Binder design against a Fur family transcriptional regulator

This site, on a Fur family transcriptional regulator from Actinomycetes, poses a problem of mixed chemistry. Aromatic and aliphatic side chains lie beside both arginines and glutamates, so a binder has to cover greasy surface while accommodating charges of either sign.

Target sequence: MVSTDWKSDLRQRGYRLTPQRQLVLEAVDTLEHATPDDILCEVRKTASGVNISTVYRTLELLEELELVSHAHLGHGAPTYHLADRHHHIHLVCRDCTDVIEADLDVATEFIAKLRDSFGFDTDMKHFAIFGRCRNCSLKGSTTPS

Starting design, a 63-residue minibinder: PSLREILKAFYRYARYELGSNEPYDLFMYLMEVIKKYAKDLSEDEKDRIADVFFEVIEEFENQ

A model of the two together, with the target as the first chain:
Amino acid sequence: MVSTDWKSDLRQRGYRLTPQRQLVLEAVDTLEHATPDDILCEVRKTASGVNISTVYRTLELLEELELVSHAHLGHGAPTYHLADRHHHIHLVCRDCTDVIEADLDVATEFIAKLRDSFGFDTDMKHFAIFGRCRNCSLKGSTTPS
Amino acid sequence: PSLREILKAFYRYARYELGSNEPYDLFMYLMEVIKKYAKDLSEDEKDRIADVFFEVIEEFENQ
Repeated sequence: MVSTDWKSDLRQRGYRLTPQRQLVLEAVDTLEHATPDDILCEVRKTASGVNISTVYRTLELLEELELVSHAHLGHGAPTYHLADRHHHIHLVCRDCTDVIEADLDVATEFIAKLRDSFGFDTDMKHFAIFGRCRNCSLKGSTTPS
Repeated sequence: PSLREILKAFYRYARYELGSNEPYDLFMYLMEVIKKYAKDLSEDEKDRIADVFFEVIEEFENQ
């Protein structure tokens, strides 16, 4: 299922998907590991006049927008899948220096509040939070060792 | 020369240069060339070029 976060993210970046481009993205989501020919067949169920060139041009755009990625699973055309959103928040323990990679979802409301209250567009790709991990907190004391 | 004749020449050059006749490889090479040497083309012009190029690919595949 294509997440609604993608639509909101594109709007914030000043982009819109045309109906044909949205059909291509939805086909990638539905098929999971689809070649351009597979995507064309799926899109033609709804928009029968779409050509293979349109699929290739759209996949190029979607990849530039980081909505899809490709993989070479063998010889021939690559397969496409939804881009993995590897944007993580780094939680750094100040005691043991362990790094926890938290899903960006945890910061959605924080990002929105910074934008709404201060007009600030936060770059979360470079964001780290320093604190104490659970293991260090469970030791429960100010004892250094 | 016409756009089609240019793209036929490009097909032959790209196929030799890449060592591949896969439509994906040829298309991506074409897009790289366009981005580097013809960045002022409109999206409609790029779409037309892509349309003709896939016709060229199909023509060579049927020979």

All structures here are computed, and every verdict on binding is a prediction drawn from a modeled interface, not a measurement.

The binder meets the target mainly through its second and third helices. Binder Tyr24, Phe27 and Phe54 gather around target Tyr56, binder Glu43 and Asp47 pair with target Arg57, and binder Lys35 pairs with target Glu60 and Glu64. Each round applies its mutations to the baseline, the best binder so far.

Round 1 changes Phe27 to Ile and Met31 to Arg. Phe27 rests on target Tyr56 and Arg57, and Met31 on target Glu60. Our model estimates that the pair sharply diminishes binding. No reliable complex emerges. A short, branched isoleucine may cover less than the ring does, though the two effects cannot be separated.

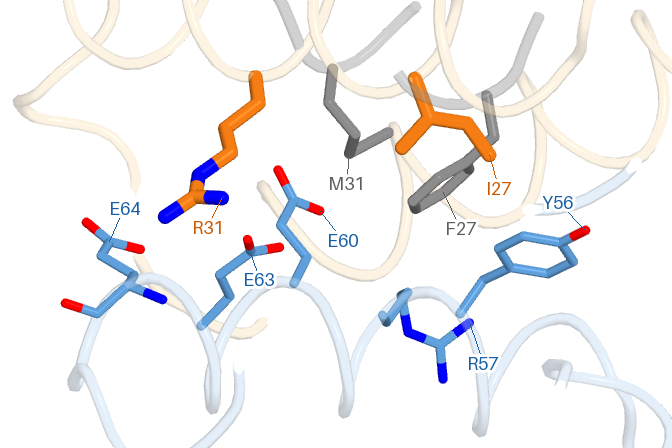
Phe27 to Ile and Met31 to Arg near target Tyr56, Arg57 and Glu60, with old side chains gray, new ones orange and target residues blue. Each close-up shows one of several predicted models, with close polar atoms joined by dashes; the text follows the consensus of the predictions, so the two can differ.

Round 2 changes Glu22 to Thr and Phe27 to Leu. Glu22, in a loop, only grazes target Gly76 and Ala77, while Phe27 lies against target Tyr56 and Arg57. For this binder, predicted association is strongly disfavored relative to the baseline. Its placement is uncertain. Leucine stays hydrophobic but lacks the flat face that may suit tyrosine and arginine neighbors.

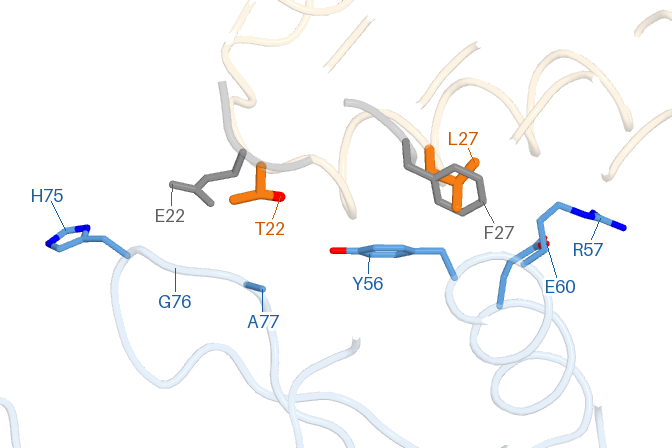
Glu22 to Thr and Phe27 to Leu, with target Tyr56, Arg57, Gly76 and Ala77.

Round 3 changes Phe27 to Asn and Phe54 to Met. Both rings touch target Tyr56, and Phe54 also covers target Ile52 and Ser53. The resulting binder is predicted to be far looser than the baseline. The model cannot settle on a pose, plausibly because two rings leave the same patch at once.

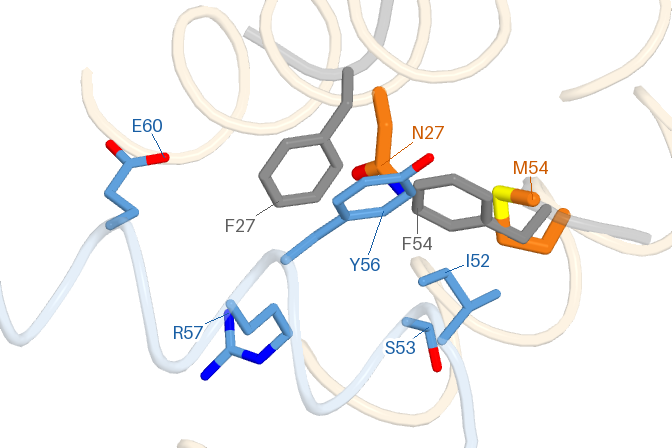
Phe27 to Asn and Phe54 to Met, with target Ile52, Ser53, Tyr56 and Arg57.

Round 4 changes Glu22 to Trp, at the edge of the target's Gly76 loop, and Phe54 to Trp, over target Ile52, Ser53 and Tyr56. Predicted affinity falls steeply. With no trustworthy structure, crowding by either bulky indole is only a guess.

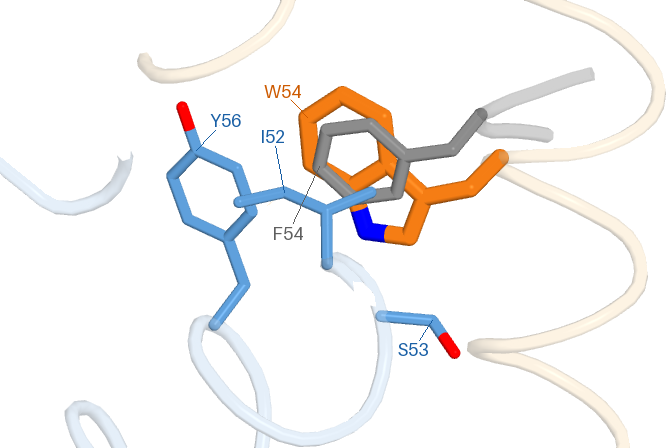
Phe54 to Trp, with target Ile52, Ser53 and Tyr56.

Round 5 changes Phe27 to Leu and Lys46 to Glu. Phe27 contacts target Tyr56 and Arg57, and Lys46 holds a positive charge near that same arginine. The mutations probably leave the binder binding much less tightly. No clear docking is found. Reversing the charge should ease repulsion, but any benefit may be hidden by losing the ring.

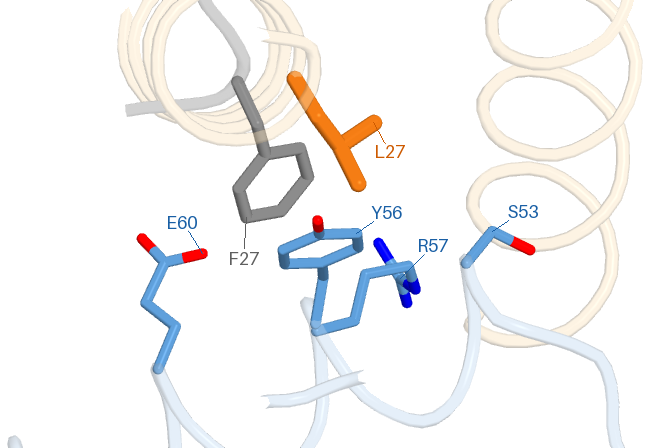
Phe27 to Leu, with target Tyr56, Arg57 and Glu60.

Round 6 changes Phe27 to Arg, beside target Tyr56 and Arg57, and Lys35 to Arg, where the lysine bridges target Glu60 and Glu64. With both included, the binder is expected to underperform the baseline. Arg27 lies against target Ile52 and Tyr56, no longer Arg57, and Arg35 keeps only the Glu60 salt bridge. Binder Tyr24 leaves target Tyr56 and Pro78 for Gly76 and Ala77, hydrogen bonding to the target's His75 backbone. Arginine's flat tip may partly mimic a ring, while its charge may shift the fit.

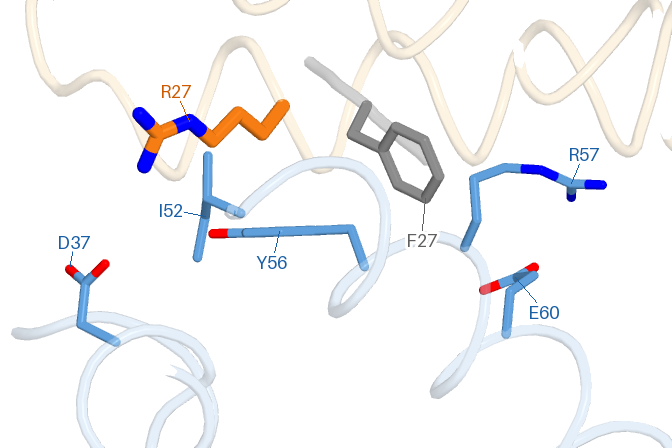
Phe27 to Arg, with target Ile52, Tyr56 and Arg57.

Round 7 changes Tyr37 to Val and Ala50 to Ile. Tyr37 has no lasting contact with the target, whereas Ala50 sits against target Arg57. Our model estimates that binding is greatly diminished, and it offers no dependable pose. Isoleucine may be too large for the alanine's space, or valine may unsettle the binder's own helix.

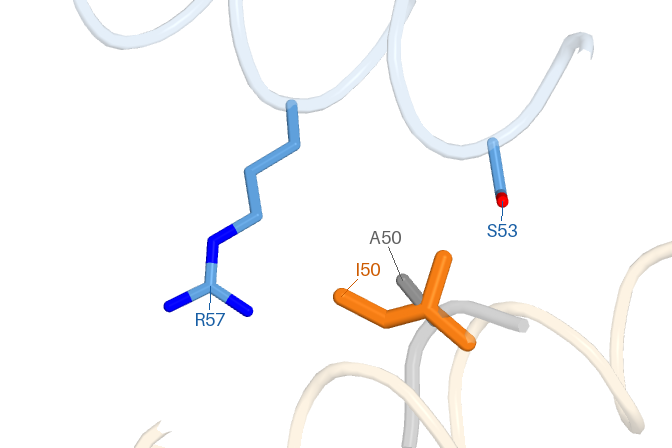
Ala50 to Ile, with target Ser53 and Arg57.

Round 8 changes Pro23 to Met and Glu43 to Ser. Pro23 brushes target Tyr56, and Glu43 forms a salt bridge with target Arg57. Modeled association is heavily disfavored relative to the baseline, and the geometry is unresolved. Serine cannot supply the charge, and the proline may help start the second helix.

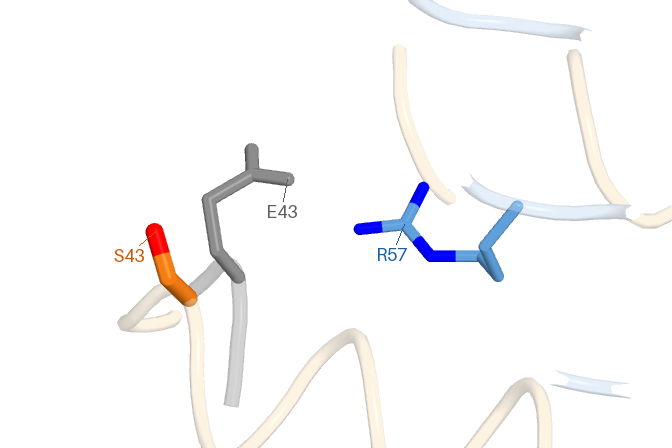
Glu43 to Ser near target Arg57, with the variant overlaid on the baseline pose.

Round 9 changes Lys35 to Arg and Phe54 to Asn. Lys35 pairs with target Glu60 and Glu64, and Phe54 covers target Ile52, Ser53 and Tyr56. This binder is computed to be much looser than the baseline, with no credible bound arrangement. Since Arg35 still allowed a pose in round 6, suspicion falls on placing a small polar amide over a largely greasy patch.

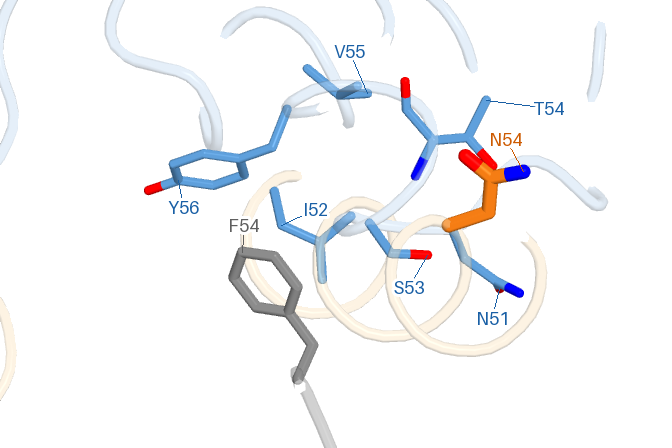
Phe54 to Asn near target Ile52, Ser53 and Tyr56, with the variant overlaid on the baseline pose.

Round 10 changes Pro23 to Tyr and Phe27 to Ile. The proline skims target Tyr56, while the phenylalanine presses on it and on target Arg57. Predicted affinity drops sharply. The binder finds no definite position, suggesting that a ring at 23 does not replace the one at 27.

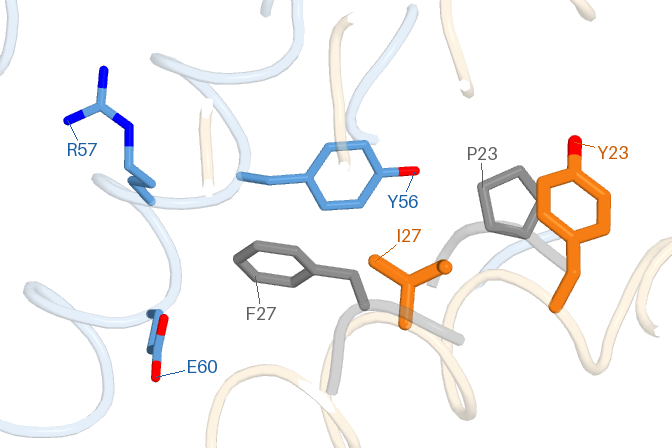
Pro23 to Tyr and Phe27 to Ile, with target Tyr56, Arg57 and Glu60.

Round 11 changes Asp47 to Glu and Asp51 to Ser. Asp47 forms a salt bridge with target Arg57, and Asp51 hydrogen bonds to target Ser53. The pair probably leaves the binder binding far less tightly. The complex is too uncertain to inspect. Glutamate preserves the charge, so its extra length may matter, as may the loss of the second acid.

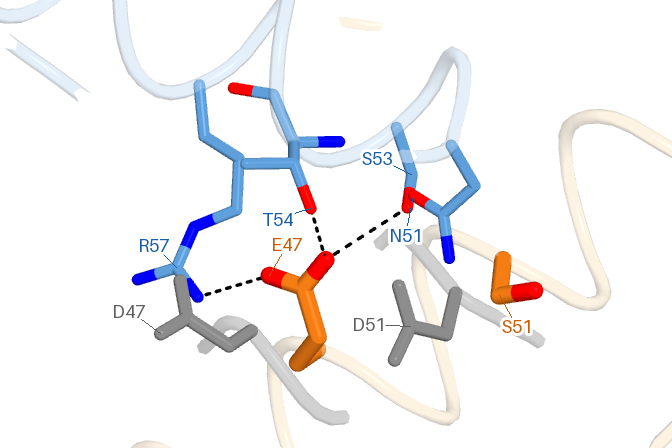
Asp47 to Glu and Asp51 to Ser, with target Asn51, Ser53 and Arg57.

Round 12 changes Tyr24 to Phe and Asp47 to Asn. Tyr24 nestles among target Tyr56, His72 and Pro78, and Asp47 pairs with target Arg57. The binder is expected to fall well short of the baseline, and no convincing pose appears. Both mutations preserve shape, which points to the missing hydroxyl or the missing charge.

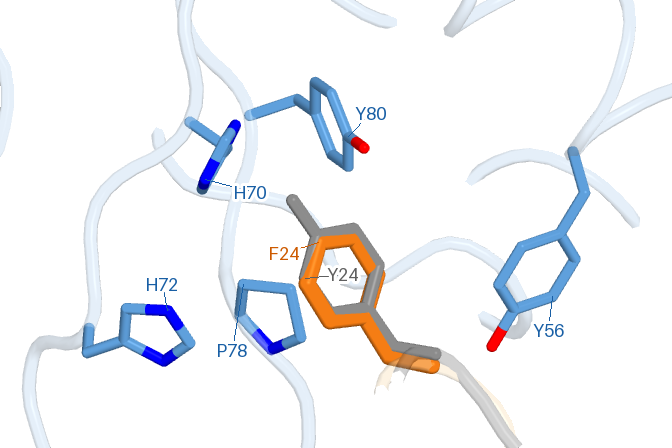
Tyr24 to Phe, with target Tyr56, His70, His72, Pro78 and Tyr80.

Round 13 changes Glu43 to Gln and Asp47 to Gln, both acids being partners of target Arg57. Our model estimates a large loss of binding and cannot place the binder reliably. Neutral amides can hydrogen bond, but they probably make poor substitutes for carboxylates beside an arginine.

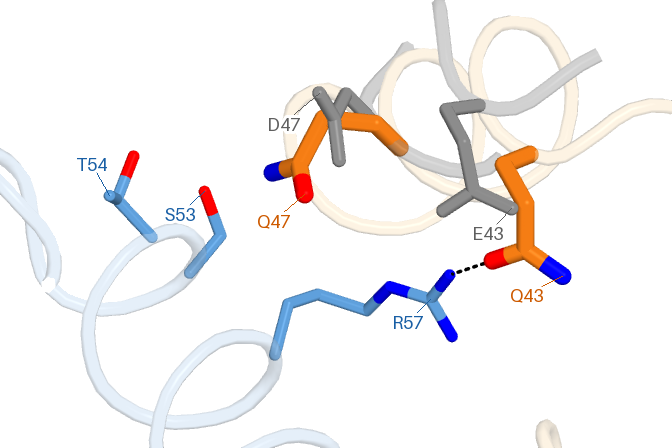
Glu43 to Gln and Asp47 to Gln, with target Ser53, Thr54 and Arg57.

Round 14 changes Tyr24 to Trp and Asp51 to Ser. Tyr24 touches target Tyr56, His72 and Pro78, and Asp51 hydrogen bonds to target Ser53. Predicted association is favored over the baseline. Trp24 keeps the tyrosine's contacts, reaches target His70 and hydrogen bonds to target Tyr80, while Ser51 only grazes target Asn51 and Ser53. The broader ring with its NH donor is the likelier source of the gain, though it is not tested alone. Both mutations enter the baseline.

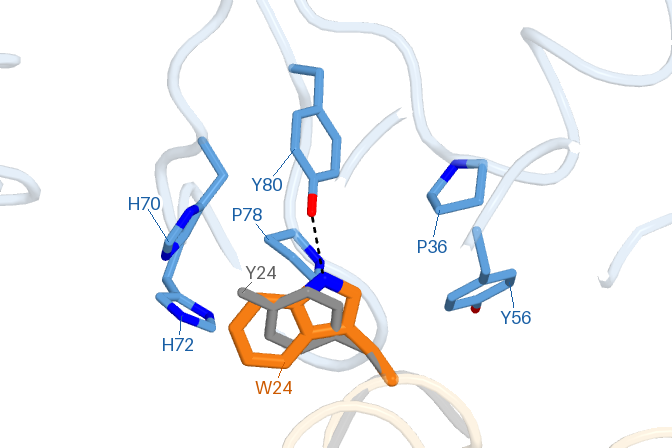
Tyr24 to Trp, with target Tyr56, His70, His72, Pro78 and Tyr80.

Round 15 changes Glu22 to Ser and Lys46 to Asp. In the new baseline, Glu22 rests on target Gly76 and Lys46 on target Arg57. The resulting binder is predicted to be far looser, and its pose is indeterminate. An acid should suit the arginine, so Glu22 may matter more than its modest contact suggests.

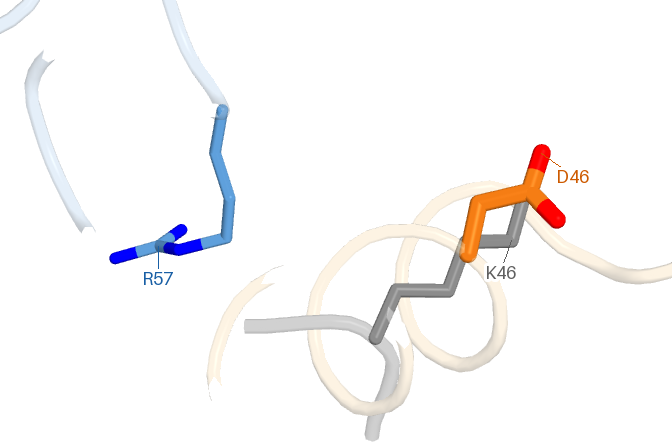
Lys46 to Asp, with target Arg57.

Round 16 changes Trp24 to His and Val52 to Ile. Trp24 spans target Tyr56, His70, His72 and Pro78 and bonds to target Tyr80, while binder Val52 makes no persistent contact. Computed affinity decreases. His24 retains target Tyr56, Pro78 and the Tyr80 hydrogen bond but loses both target histidines, and binder Ile52 stays out of the interface. Ring area therefore seems to count beyond the hydrogen bond.

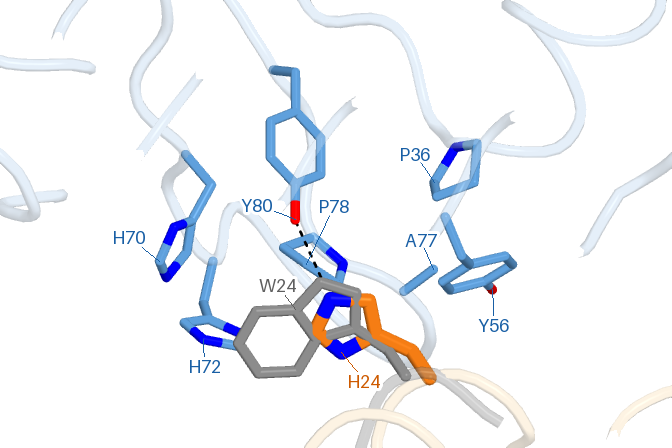
Trp24 to His, with target Tyr56, His70, His72, Pro78 and Tyr80.

Round 17 changes Lys46 to Arg and Asp47 to Gln. Lys46 leans on target Arg57, and Asp47 now bridges target Arg21 and Arg57. The mutations probably leave binding much weaker. No firm pose results, consistent with removing an acid while keeping a positive charge beside the target's arginines.

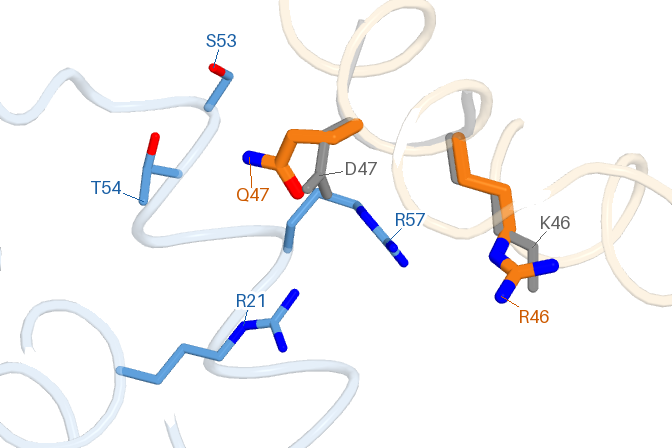
Lys46 to Arg and Asp47 to Gln near target Arg21 and Arg57, with the variant overlaid on the baseline pose.

Round 18 changes Met31 to Arg and Lys46 to Asp. Met31 lies against target Glu60, and Lys46 against target Arg57. With both included, the binder is expected to outbind the baseline. Each new residue keeps its packing and adds a salt bridge to that neighbor, although Arg31 also comes near the like charge of target Arg57. Binder Glu43 switches from target Arg57 to Arg21. Better charge matching is the likely reason. Both mutations enter the baseline, and their poor showing in rounds 1 and 15 may reflect the accompanying changes at Phe27 and Glu22.

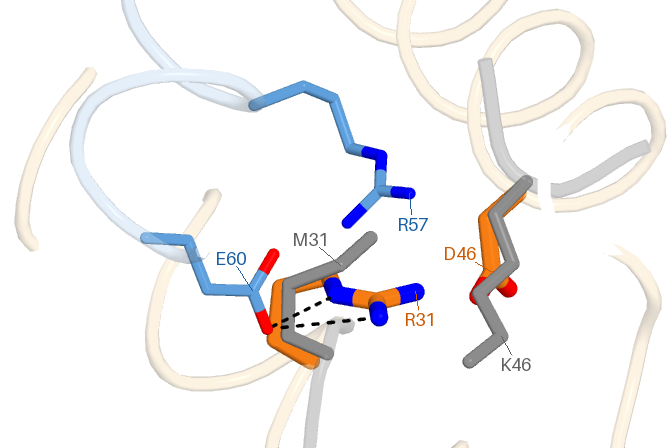
Met31 to Arg and Lys46 to Asp, with target Arg57 and Glu60.

The best design overall carries Tyr24 to Trp, Met31 to Arg, Lys46 to Asp and Asp51 to Ser. It is predicted to bind far better than the starting design, with a confidently modeled interface.

Final sequence: PSLREILKAFYRYARYELGSNEPWDLFMYLREVIKKYAKDLSEDEDDRIASVFFEVIEEFENQ

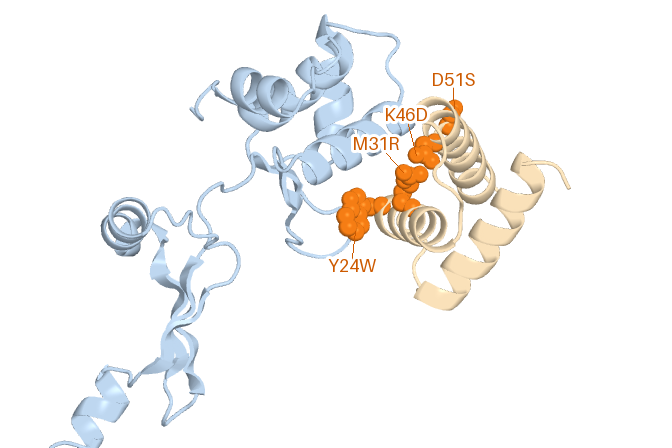
The final complex, with the target pale blue, the binder pale orange and side chains that differ from the start as orange spheres.

The predictions favor aromatic binder residues around target Tyr56: a broad, hydrogen-bonding tryptophan at 24 that reaches target His70, His72 and Tyr80, and phenylalanines at 27 and 54. They also favor matched charges, with binder Glu43, Asp46 and Asp47 facing target Arg21 and Arg57, and binder Arg31 and Lys35 facing target Glu60 and Glu64. Binder Ala50 appears best kept small, and Glu22 is worth retaining against the target's Gly76 and Ala77. The changes to avoid are replacing either phenylalanine, shrinking the ring at 24, neutralizing Glu43, and neutralizing or lengthening Asp47. Because every mutation is tested in a pair, each of these preferences remains an inference.